Designing a minibinder for a Dehalobacter HAD family phosphatase

The surface that the binder covers on this HAD family phosphatase from Dehalobacter consists of one face of a helix and several neighbouring loops. It mixes aromatic and aliphatic side chains with charged ones and with stretches of accessible backbone.

The target sequence, which may be one domain of the protein, is: MDGTLAATDDPIPAQVACKLRSLERQGIRIVFISGRTASYLAGLARGIGICQPLVAGENGGVIFEPLRKWEKKLEAIPHQIGEEMKQDLLKKFPDLWFQPNQTMLTAAPKDFSTVNLLYQAVQALEPVKRNKYKINRYDDCVEVMPKENSKGRALAVVKEILGIRSEEVIVFGNTIVDLPMKDETNDFLMIGDAAAAEGISSYPCIEEALGYLESNL

The starting design is a helical minibinder of 67 residues: MTIIEFVRTLDSDSAAVQLAFGMLGYYEEEAEDLTDEEMVALIEKEAPPHQQEALIKIFREYRAANQ

Modelled complex:
Amino acid sequence: MDGTLAATDDPIPAQVACKLRSLERQGIRIVFISGRTASYLAGLARGIGICQPLVAGENGGVIFEPLRKWEKKLEAIPHQIGEEMKQDLLKKFPDLWFQPNQTMLTAAPKDFSTVNLLYQAVQALEPVKRNKYKINRYDDCVEVMPKENSKGRALAVVKEILGIRSEEVIVFGNTIVDLPMKDETNDFLMIGDAAAAEGISSYPCIEEALGYLESNL
Amino acid sequence: MTIIEFVRTLDSDSAAVQLAFGMLGYYEEEAEDLTDEEMVALIEKEAPPHQQEALIKIFREYRAANQ
């Protein structure tokens, strides 16, 4: 989501939002799958005018359909373990912000230059080693998540919820964390300069990928 | 005026406005019942650090407009 629809902290361009709304009016279901919370994604979808949002937050850990007031959690880091990890990290990094996750831990320092030190500290956490949690490092944060969760697993659940098959799914992604979704769709489109895997279409920006999609409807 | 209606009057090219558009509108019913201090605490909890100042500013502008 960040990086696919817009650069980090940039707005979704009005043209992109307009195209997403048009696709929804044509009967295409718009689904956001991202590391942000489900509430963040639902709010963003509503804010750009999506009428029937379905979102998968926390890299697939929380699947949420606000109009149905329905939520499904996949695997979750136990609350007590998550709190212990947060307290340990705060001893070394007292200004960390923690995303209010339900299933994973996301830590963002105010000074992004410290992300690599934070990543090393996260790797050293005893619960991370013991449970073999996945760690994702970004320019601005570090994520710790259950190894069983992925955007691909969330997409499989979304397909079941919507009663659709891989040939009825188009996925736009921009990072290696998005690649597990490739197995759940016949059409995976990579956005931006991420290293292209063999057999994956790539577009420099989301506007060009959406233009291609509209031409082939 | 609701918070969604207020945010619609702002420049949609701002990332903070677009996030406020969705995030504060998602909490619209709760926002009407929260004190200013409680709303600031909600924003500091829910929003990434570098977006918090702008969201707080938008919320305070909303409160000022509705007095």
């Amino acid at each position: 989501m960040d990086g696919t629809l817009a650069a980090t902290d940039d707005p979704i361009p009005a043209q992109v939002a307009c195209k997403l709304r048009s696709l929804e009016r044509q009967g295409i279901r718009i689904v956001f799958i991202s590391g942000r919370t489900a509430s963040y994604l639902a709010g963003l979808a509503r804010g750009i005018g999506i009428c029937q949002p379905l979102v998968a937050g926390e890299n697939g850990g929380v699947i949420f359909e606000p109009l149905r007031k329905w939520e499904k959690k996949l695997e979750a880091i136990p609350h007590q373990i998550g709190e212990e990890m947060k307290q340990d990290l705060l001893k070394k990094f007292p200004d960390l912000w923690f995303q209010p996750n339900q299933t994973m831990l996301t830590a963002a320092p105010k000074d992004f230059s410290t992300v690599n030190l934070l990543y090393q500290a996260v790797q050293a956490l005893e619960p991370v080693k013991r449970n073999k949690y996945k760690i994702n490092r970004y320019d601005d944060c570090v994520e710790v998540m259950p190894k069983e969760n992925s955007k691909g697993r969330a997409l499989a659940v979304v397909k079941e919820i919507l009663g659709i098959r891989s040939e009825e799914v188009i996925v736009f992604g921009n990072t290696i964390v998005d690649l597990p979704m490739k197995d759940e769709t016949n059409d995976f489109l990579m956005i931006g300069d991420a290293a292209a895997a063999e057999g994956i279409s790539s577009y420099p920006c989301i506007e060009e990928a959406l233009g291609y999609l509209e031409s082939n409807l | 005026m609701t918070i969604i209606e207020f945010v619609r009057t702002l420049d949609s090219d701002s990332a903070a406005v677009q996030l406020a558009f969705g995030m504060l509108g998602y909490y619209e019913e709760e926002a009407e019942d929260l004190t200013d201090e409680e709303m600031v605490a909600l924003i500091e909890k829910e929003a990434p650090p570098h977006q918090q100042e702008a969201l707080i500013k938008i919320f305070r502008e909303y409160r000022a407009a509705n007095q």

Nothing here rests on binding measurements; every structure and outcome is computed. Each variant is made from the running best and compared with it, beginning with the starting design, whose position on the target is uncertain.

Variant 1. D13S replaces an acidic loop residue of the binder with a small, neutral one. Asp13 has no contacts that can be reliably assigned. Following D13S, the target is predicted to be bound about as well as by the running best. The binder's placement remains uncertain, and the substitution is not kept.

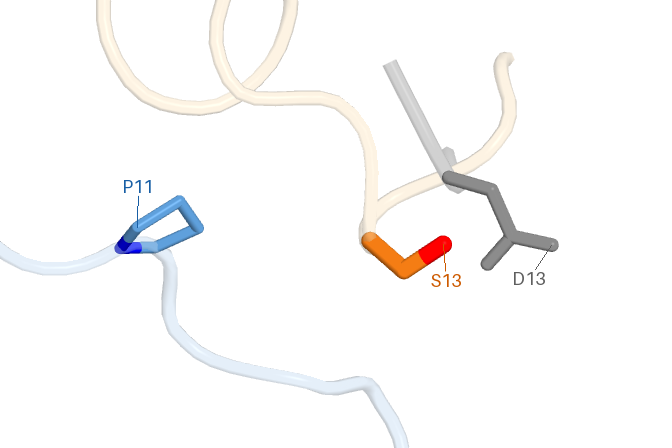
D13S near target Pro11, with the old side chain in gray, the new one in orange and the target in blue. The close-ups each come from a single predicted structure, whose polar contacts are dashed; the description keeps to bonds found in a majority of the models.

Variant 2. E28D shortens an acidic side chain in the binder's third helix, where the partners of Glu28 cannot be identified. With E28D, predicted binding weakens. This variant has no dependable placement either, so contacts cannot explain the loss, although the unchanged charge suggests that length or helix preference matters.

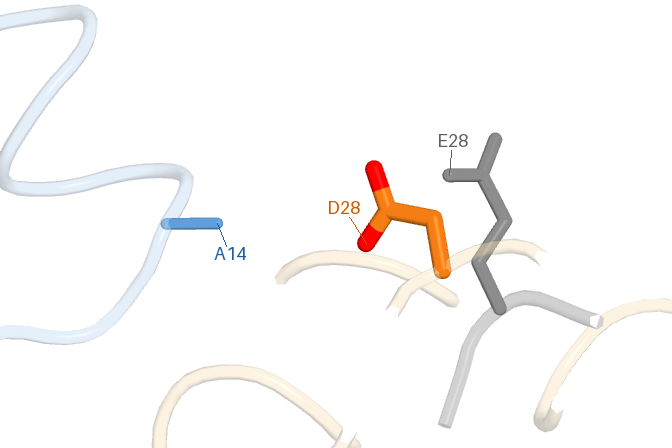
E28D and target Ala14, with the old binder laid onto the new pose.

Variant 3. D13V and A47N alter two binder loop residues, Asp13 and Ala47, neither with an established contact. Consider this pair, which tends to leave predicted binding alone. The complex is still too uncertain to interpret, and the two effects cannot be separated. Neither substitution is carried forward.

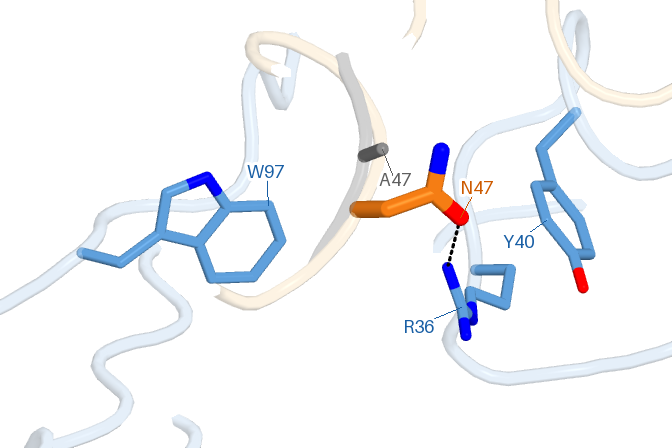
A47N with target Arg36, Tyr40 and Trp97.

Variant 4. Q18A trims Gln18, in the binder's second helix, to a methyl group. What the glutamine touches in the starting design is unclear. Where Q18A is made, this binder's predicted affinity slips. The longer polar side chain presumably contributes something, but there is no reliable model of the complex to show what.

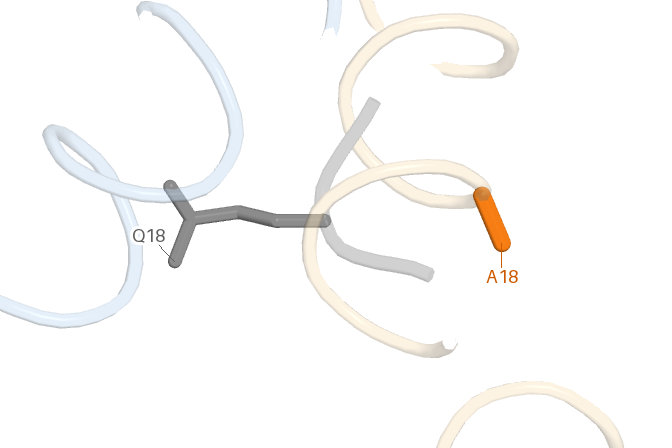
Q18A, with the old binder laid onto the new pose and no target residue close enough to draw.

Variant 5. Q51E puts a negative charge in the binder's fifth helix with little change of shape. Gln51 has no identifiable partner. Following Q51E, the target is expected to be bound better than by the running best. The binder now takes a well-defined position, with Glu51 forming a salt bridge to target Arg36. This charge pair, which glutamine cannot supply, probably helps anchor it. The variant becomes the running best.

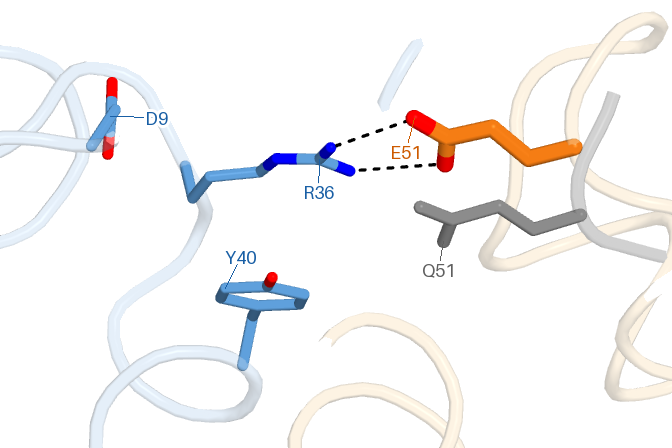
Q51E with target Asp9, Arg36 and Tyr40.

Variant 6. E46D shortens Glu46, which sits in the binder's fourth helix and grazes target Ser39, Trp97 and Pro100. With E46D, modelled binding weakens. The binder's placement becomes uncertain again. Such light contacts hardly account for this, but aspartate suits helices less well than glutamate and may disturb the segment facing target Trp97.

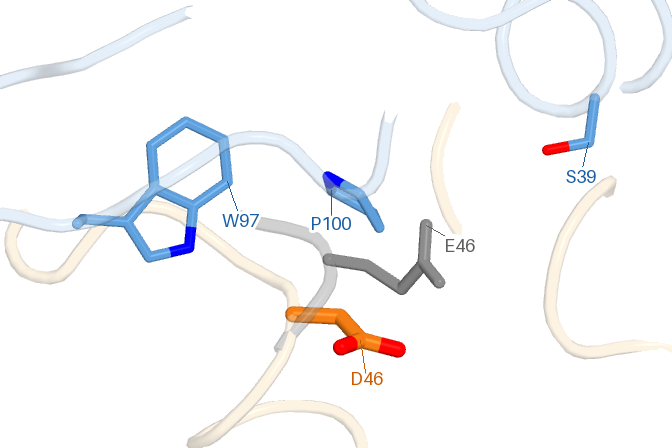
E46D with target Ser39, Trp97 and Pro100.

Variant 7. A47S adds a hydroxyl to binder Ala47, a loop residue whose backbone hydrogen-bonds to target Trp97. Consider this substitution, which is predicted to improve binding. Ser47 keeps the same backbone bond, while binder Met23 loses its contact with target Tyr40. The contacts do not explain the gain; serine may simply suit the loop better. A47S joins Q51E in the running best.

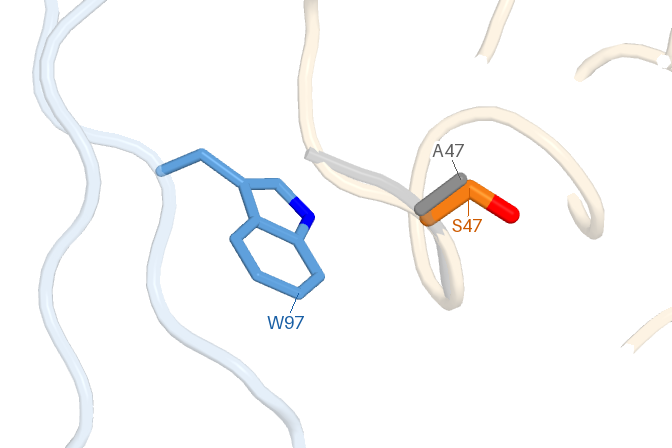
A47S beside target Trp97.

Variant 8. G25D introduces an acidic side chain into the binder's second helix, where Gly25 lightly brushes target Gly43 and Arg46. Where G25D is made, computed affinity falls steeply. Asp25 rests against both residues and forms a salt bridge with Arg46. However, binder Arg8 now lies near the like charge of Arg46 and loses its hydrogen bond to the backbone of target Gly47. Binder Ile4 also separates from target Arg46, and binder Phe21 from target Leu44. The added bulk probably displaces the binder, costing more than the salt bridge returns.

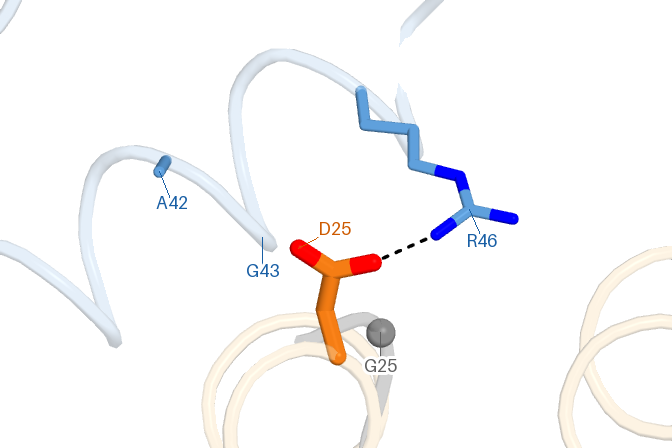
G25D with target Ala42, Gly43 and Arg46.

Variant 9. E44K reverses a charge in the binder's fourth helix, where Glu44 hydrogen-bonds through its backbone to target Trp97. Following E44K, the target is predicted to be held about as well as by the running best. Lys44 makes the same bond, and a main-chain contact plausibly depends little on the side chain's charge. The running best keeps Glu44.

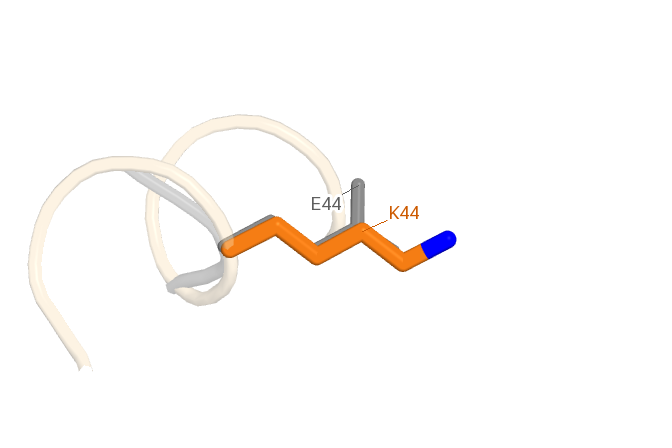
E44K, with no target residue near enough to be shown.

Variant 10. Q18R places a longer, positively charged side chain in the binder's second helix. Gln18 lies against target Pro11 and hydrogen-bonds to the backbone of target Ile12. With Q18R, predicted binding weakens sharply. Arg18 still meets Pro11, but the hydrogen bond is gone. Since alanine also does worse here, the position seems to need glutamine's particular reach and amide group.

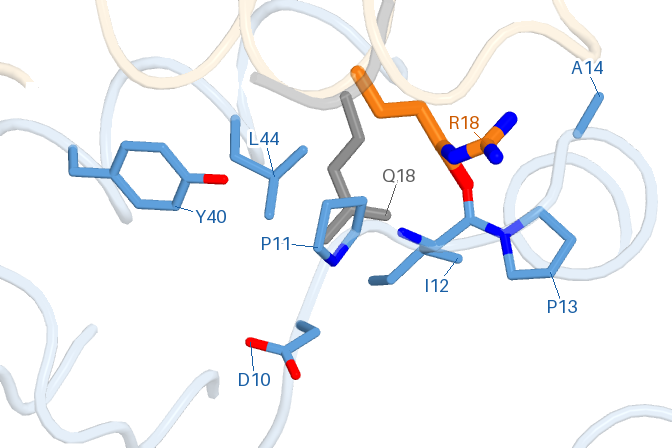
Q18R among target Asp10, Pro11, Ile12, Pro13, Ala14, Tyr40 and Leu44.

Variant 11. R8K exchanges one positive residue for another in the binder's first helix. Arg8 hydrogen-bonds to the backbone of target Arg46 and Gly47. Consider this exchange, which is computed to worsen binding greatly. Lys8 only skims Gly47, and binder Ile4 loses its contact with Arg46. The likely reason is that arginine's broad guanidinium group can span neighbouring backbone carbonyls in a way that lysine's shorter side chain cannot.

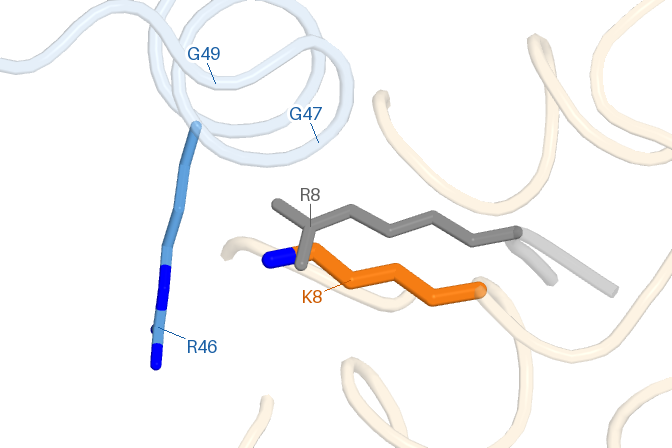
R8K with target Arg46, Gly47 and Gly49.

Variant 12. I4D replaces a hydrophobic residue with an acidic one in the binder's first helix. Ile4 leans on target Arg46. Where I4D is made, this binder's predicted affinity drops a long way. No reliable placement remains, so there is no evidence of a charge pair with the arginine. Aspartate may remove nonpolar packing that steadies this helix, against either the target or the rest of the binder.

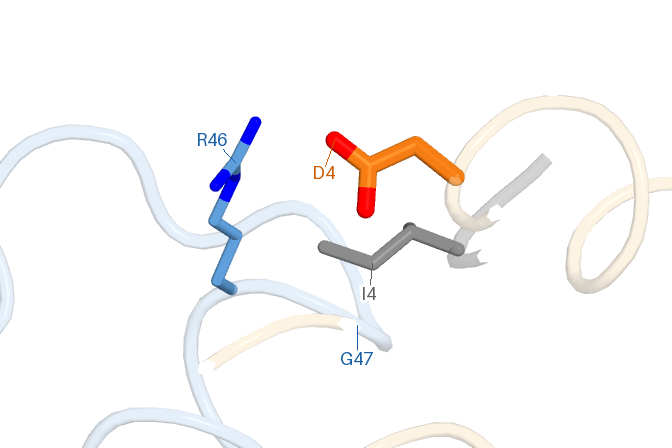
I4D with target Arg46 and Gly47, the variant laid onto the earlier design's pose.

Variant 13. S12P puts proline in a binder loop, where Ser12 makes only glancing contact with target Ile12 and Ala14. Following S12P, the target is expected to be bound more tightly than by the running best. Pro12 settles against Ala14. Its ring offers a nonpolar surface to the alanine's methyl group and may also stiffen the loop in a suitable shape. S12P is carried forward.

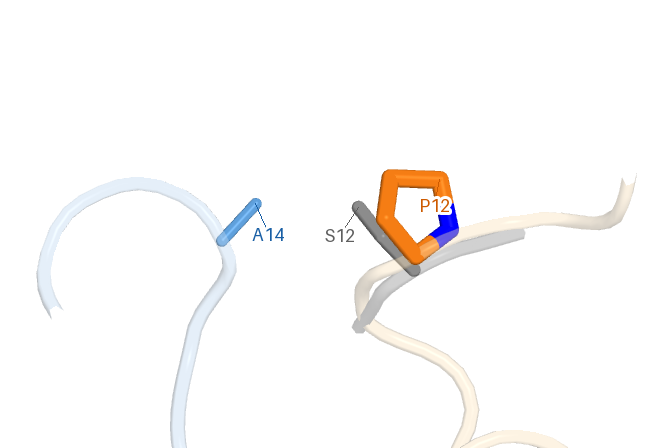
S12P beside target Ala14.

Variant 14. D13E lengthens the binder's loop residue Asp13, which hydrogen-bonds to the backbone of target Ala14. Alongside it, F21L removes the ring of Phe21, which extends from the second helix to cover target Leu44, Gly47 and Ile48. With both substitutions, modelled binding becomes much weaker. Glu13 merely brushes Ala14, and Leu21 retains only Gly47. Binder Arg8 loses its bond to target Gly47, and binder Pro12 its contact with target Ala14. Either substitution, or both, could be responsible.

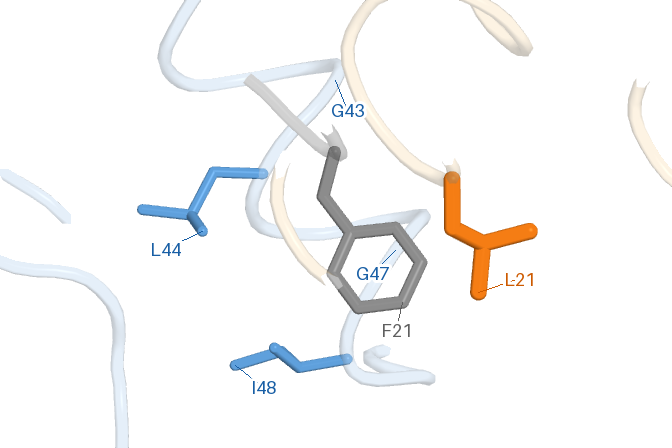
F21L with target Gly43, Leu44, Gly47 and Ile48.

Variant 15. D13L changes binder Asp13 alone, replacing the side chain that bonds to the backbone of target Ala14 with a nonpolar one. Consider this substitution, which makes predicted binding far worse. Leu13 rests on target Pro13 but cannot make the hydrogen bond. Binder Ile4 also parts from target Arg46, and binder Phe21 from target Ile48. The bond probably helps hold the binder in register. Serine and valine (the latter with A47N) may be tolerated in the starting design because it has no settled placement to lose.

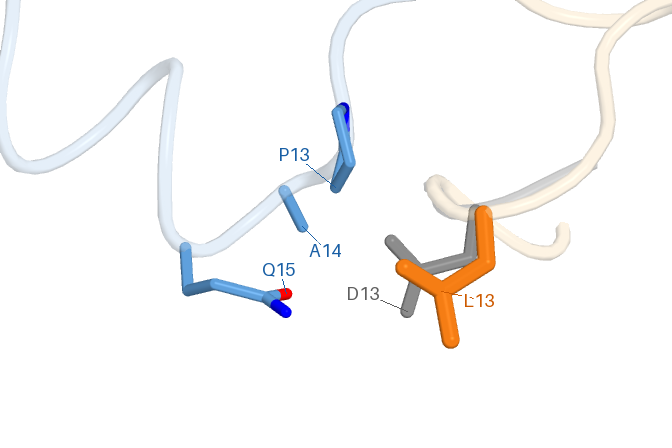
D13L with target Pro13, Ala14 and Gln15.

Variant 16. L19F and L24F enlarge two leucines in the binder's second helix. Leu19 just reaches target Arg36 and Tyr40, while Leu24 has no consistent contact with the target. Where both are made, this binder's predicted affinity climbs. Phe19 stays at the margin of the same residues, and Phe24 likewise finds no lasting partner. The backbone of binder Gly25 gains a hydrogen bond to target Arg46, while binder Ile4, Gln18 and Tyr26 lose packing against target Arg46, Ile12 and Ala42, respectively. The rings may adjust how the helix sits within the binder, though neither can be credited alone. Both are kept.

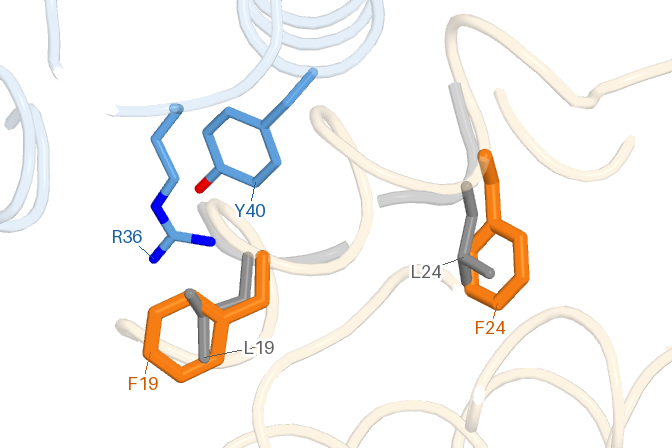
L19F and L24F with target Arg36 and Tyr40.

Variant 17. F21Y adds a hydroxyl to binder Phe21, the second-helix ring lying over target Leu44, Gly47 and Ile48. Following F21Y, the target is predicted to be bound about as well as by the running best. Tyr21 covers the same residues, suggesting that the ring does the work and the hydroxyl adds little. Phe21 stays.

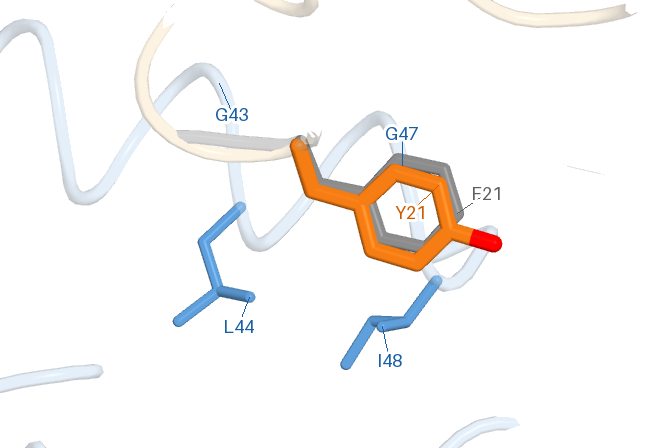
F21Y with target Gly43, Leu44, Gly47 and Ile48.

The best design overall is variant 16, which carries S12P, L19F, L24F, A47S and Q51E. It is predicted to bind far better than the starting design, and its interface is modelled with confidence.

Its sequence is: MTIIEFVRTLDPDSAAVQFAFGMFGYYEEEAEDLTDEEMVALIEKESPPHEQEALIKIFREYRAANQ

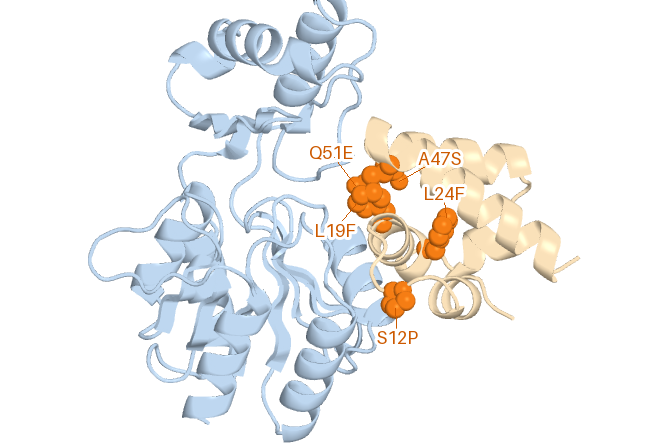
The whole final complex, with the target in pale blue, the binder in pale orange and the side chains that differ from the start as orange spheres.

Along the target's helix, the predictions favor a binder with arginine at position 8 to bond to the backbone of target Arg46 and Gly47, and an aromatic ring at 21 over Leu44, Gly47 and Ile48. Glycine at 25 allows a close approach, and glutamate at 28 forms a salt bridge with target Arg46. For the target's stretch from Pro11 to Ala14, they favor proline at binder position 12 for packing, with aspartate at 13 and glutamine at 18 for hydrogen bonds to the backbone.

Elsewhere, the predictions favor glutamate at binder position 51 opposite target Arg36. Target Trp97 is held by the backbone of binder Glu44, Lys45 and Ser47 and by the rings of Pro48 and Pro49. Binder Tyr26 meets target Ser39 and Phe64, and binder His50 meets target Phe112. Phenylalanines at 19 and 24 are favored as a pair, despite little direct contact.

The changes to avoid, by these predictions, are aspartate at binder positions 4 and 25, shortened glutamates at 28 and 46, and replacements at 8, 13 or 18 that give up hydrogen bonds to the target's backbone. On this surface, keeping a charge or even adding a salt bridge does not appear to make up for a side chain of the wrong shape.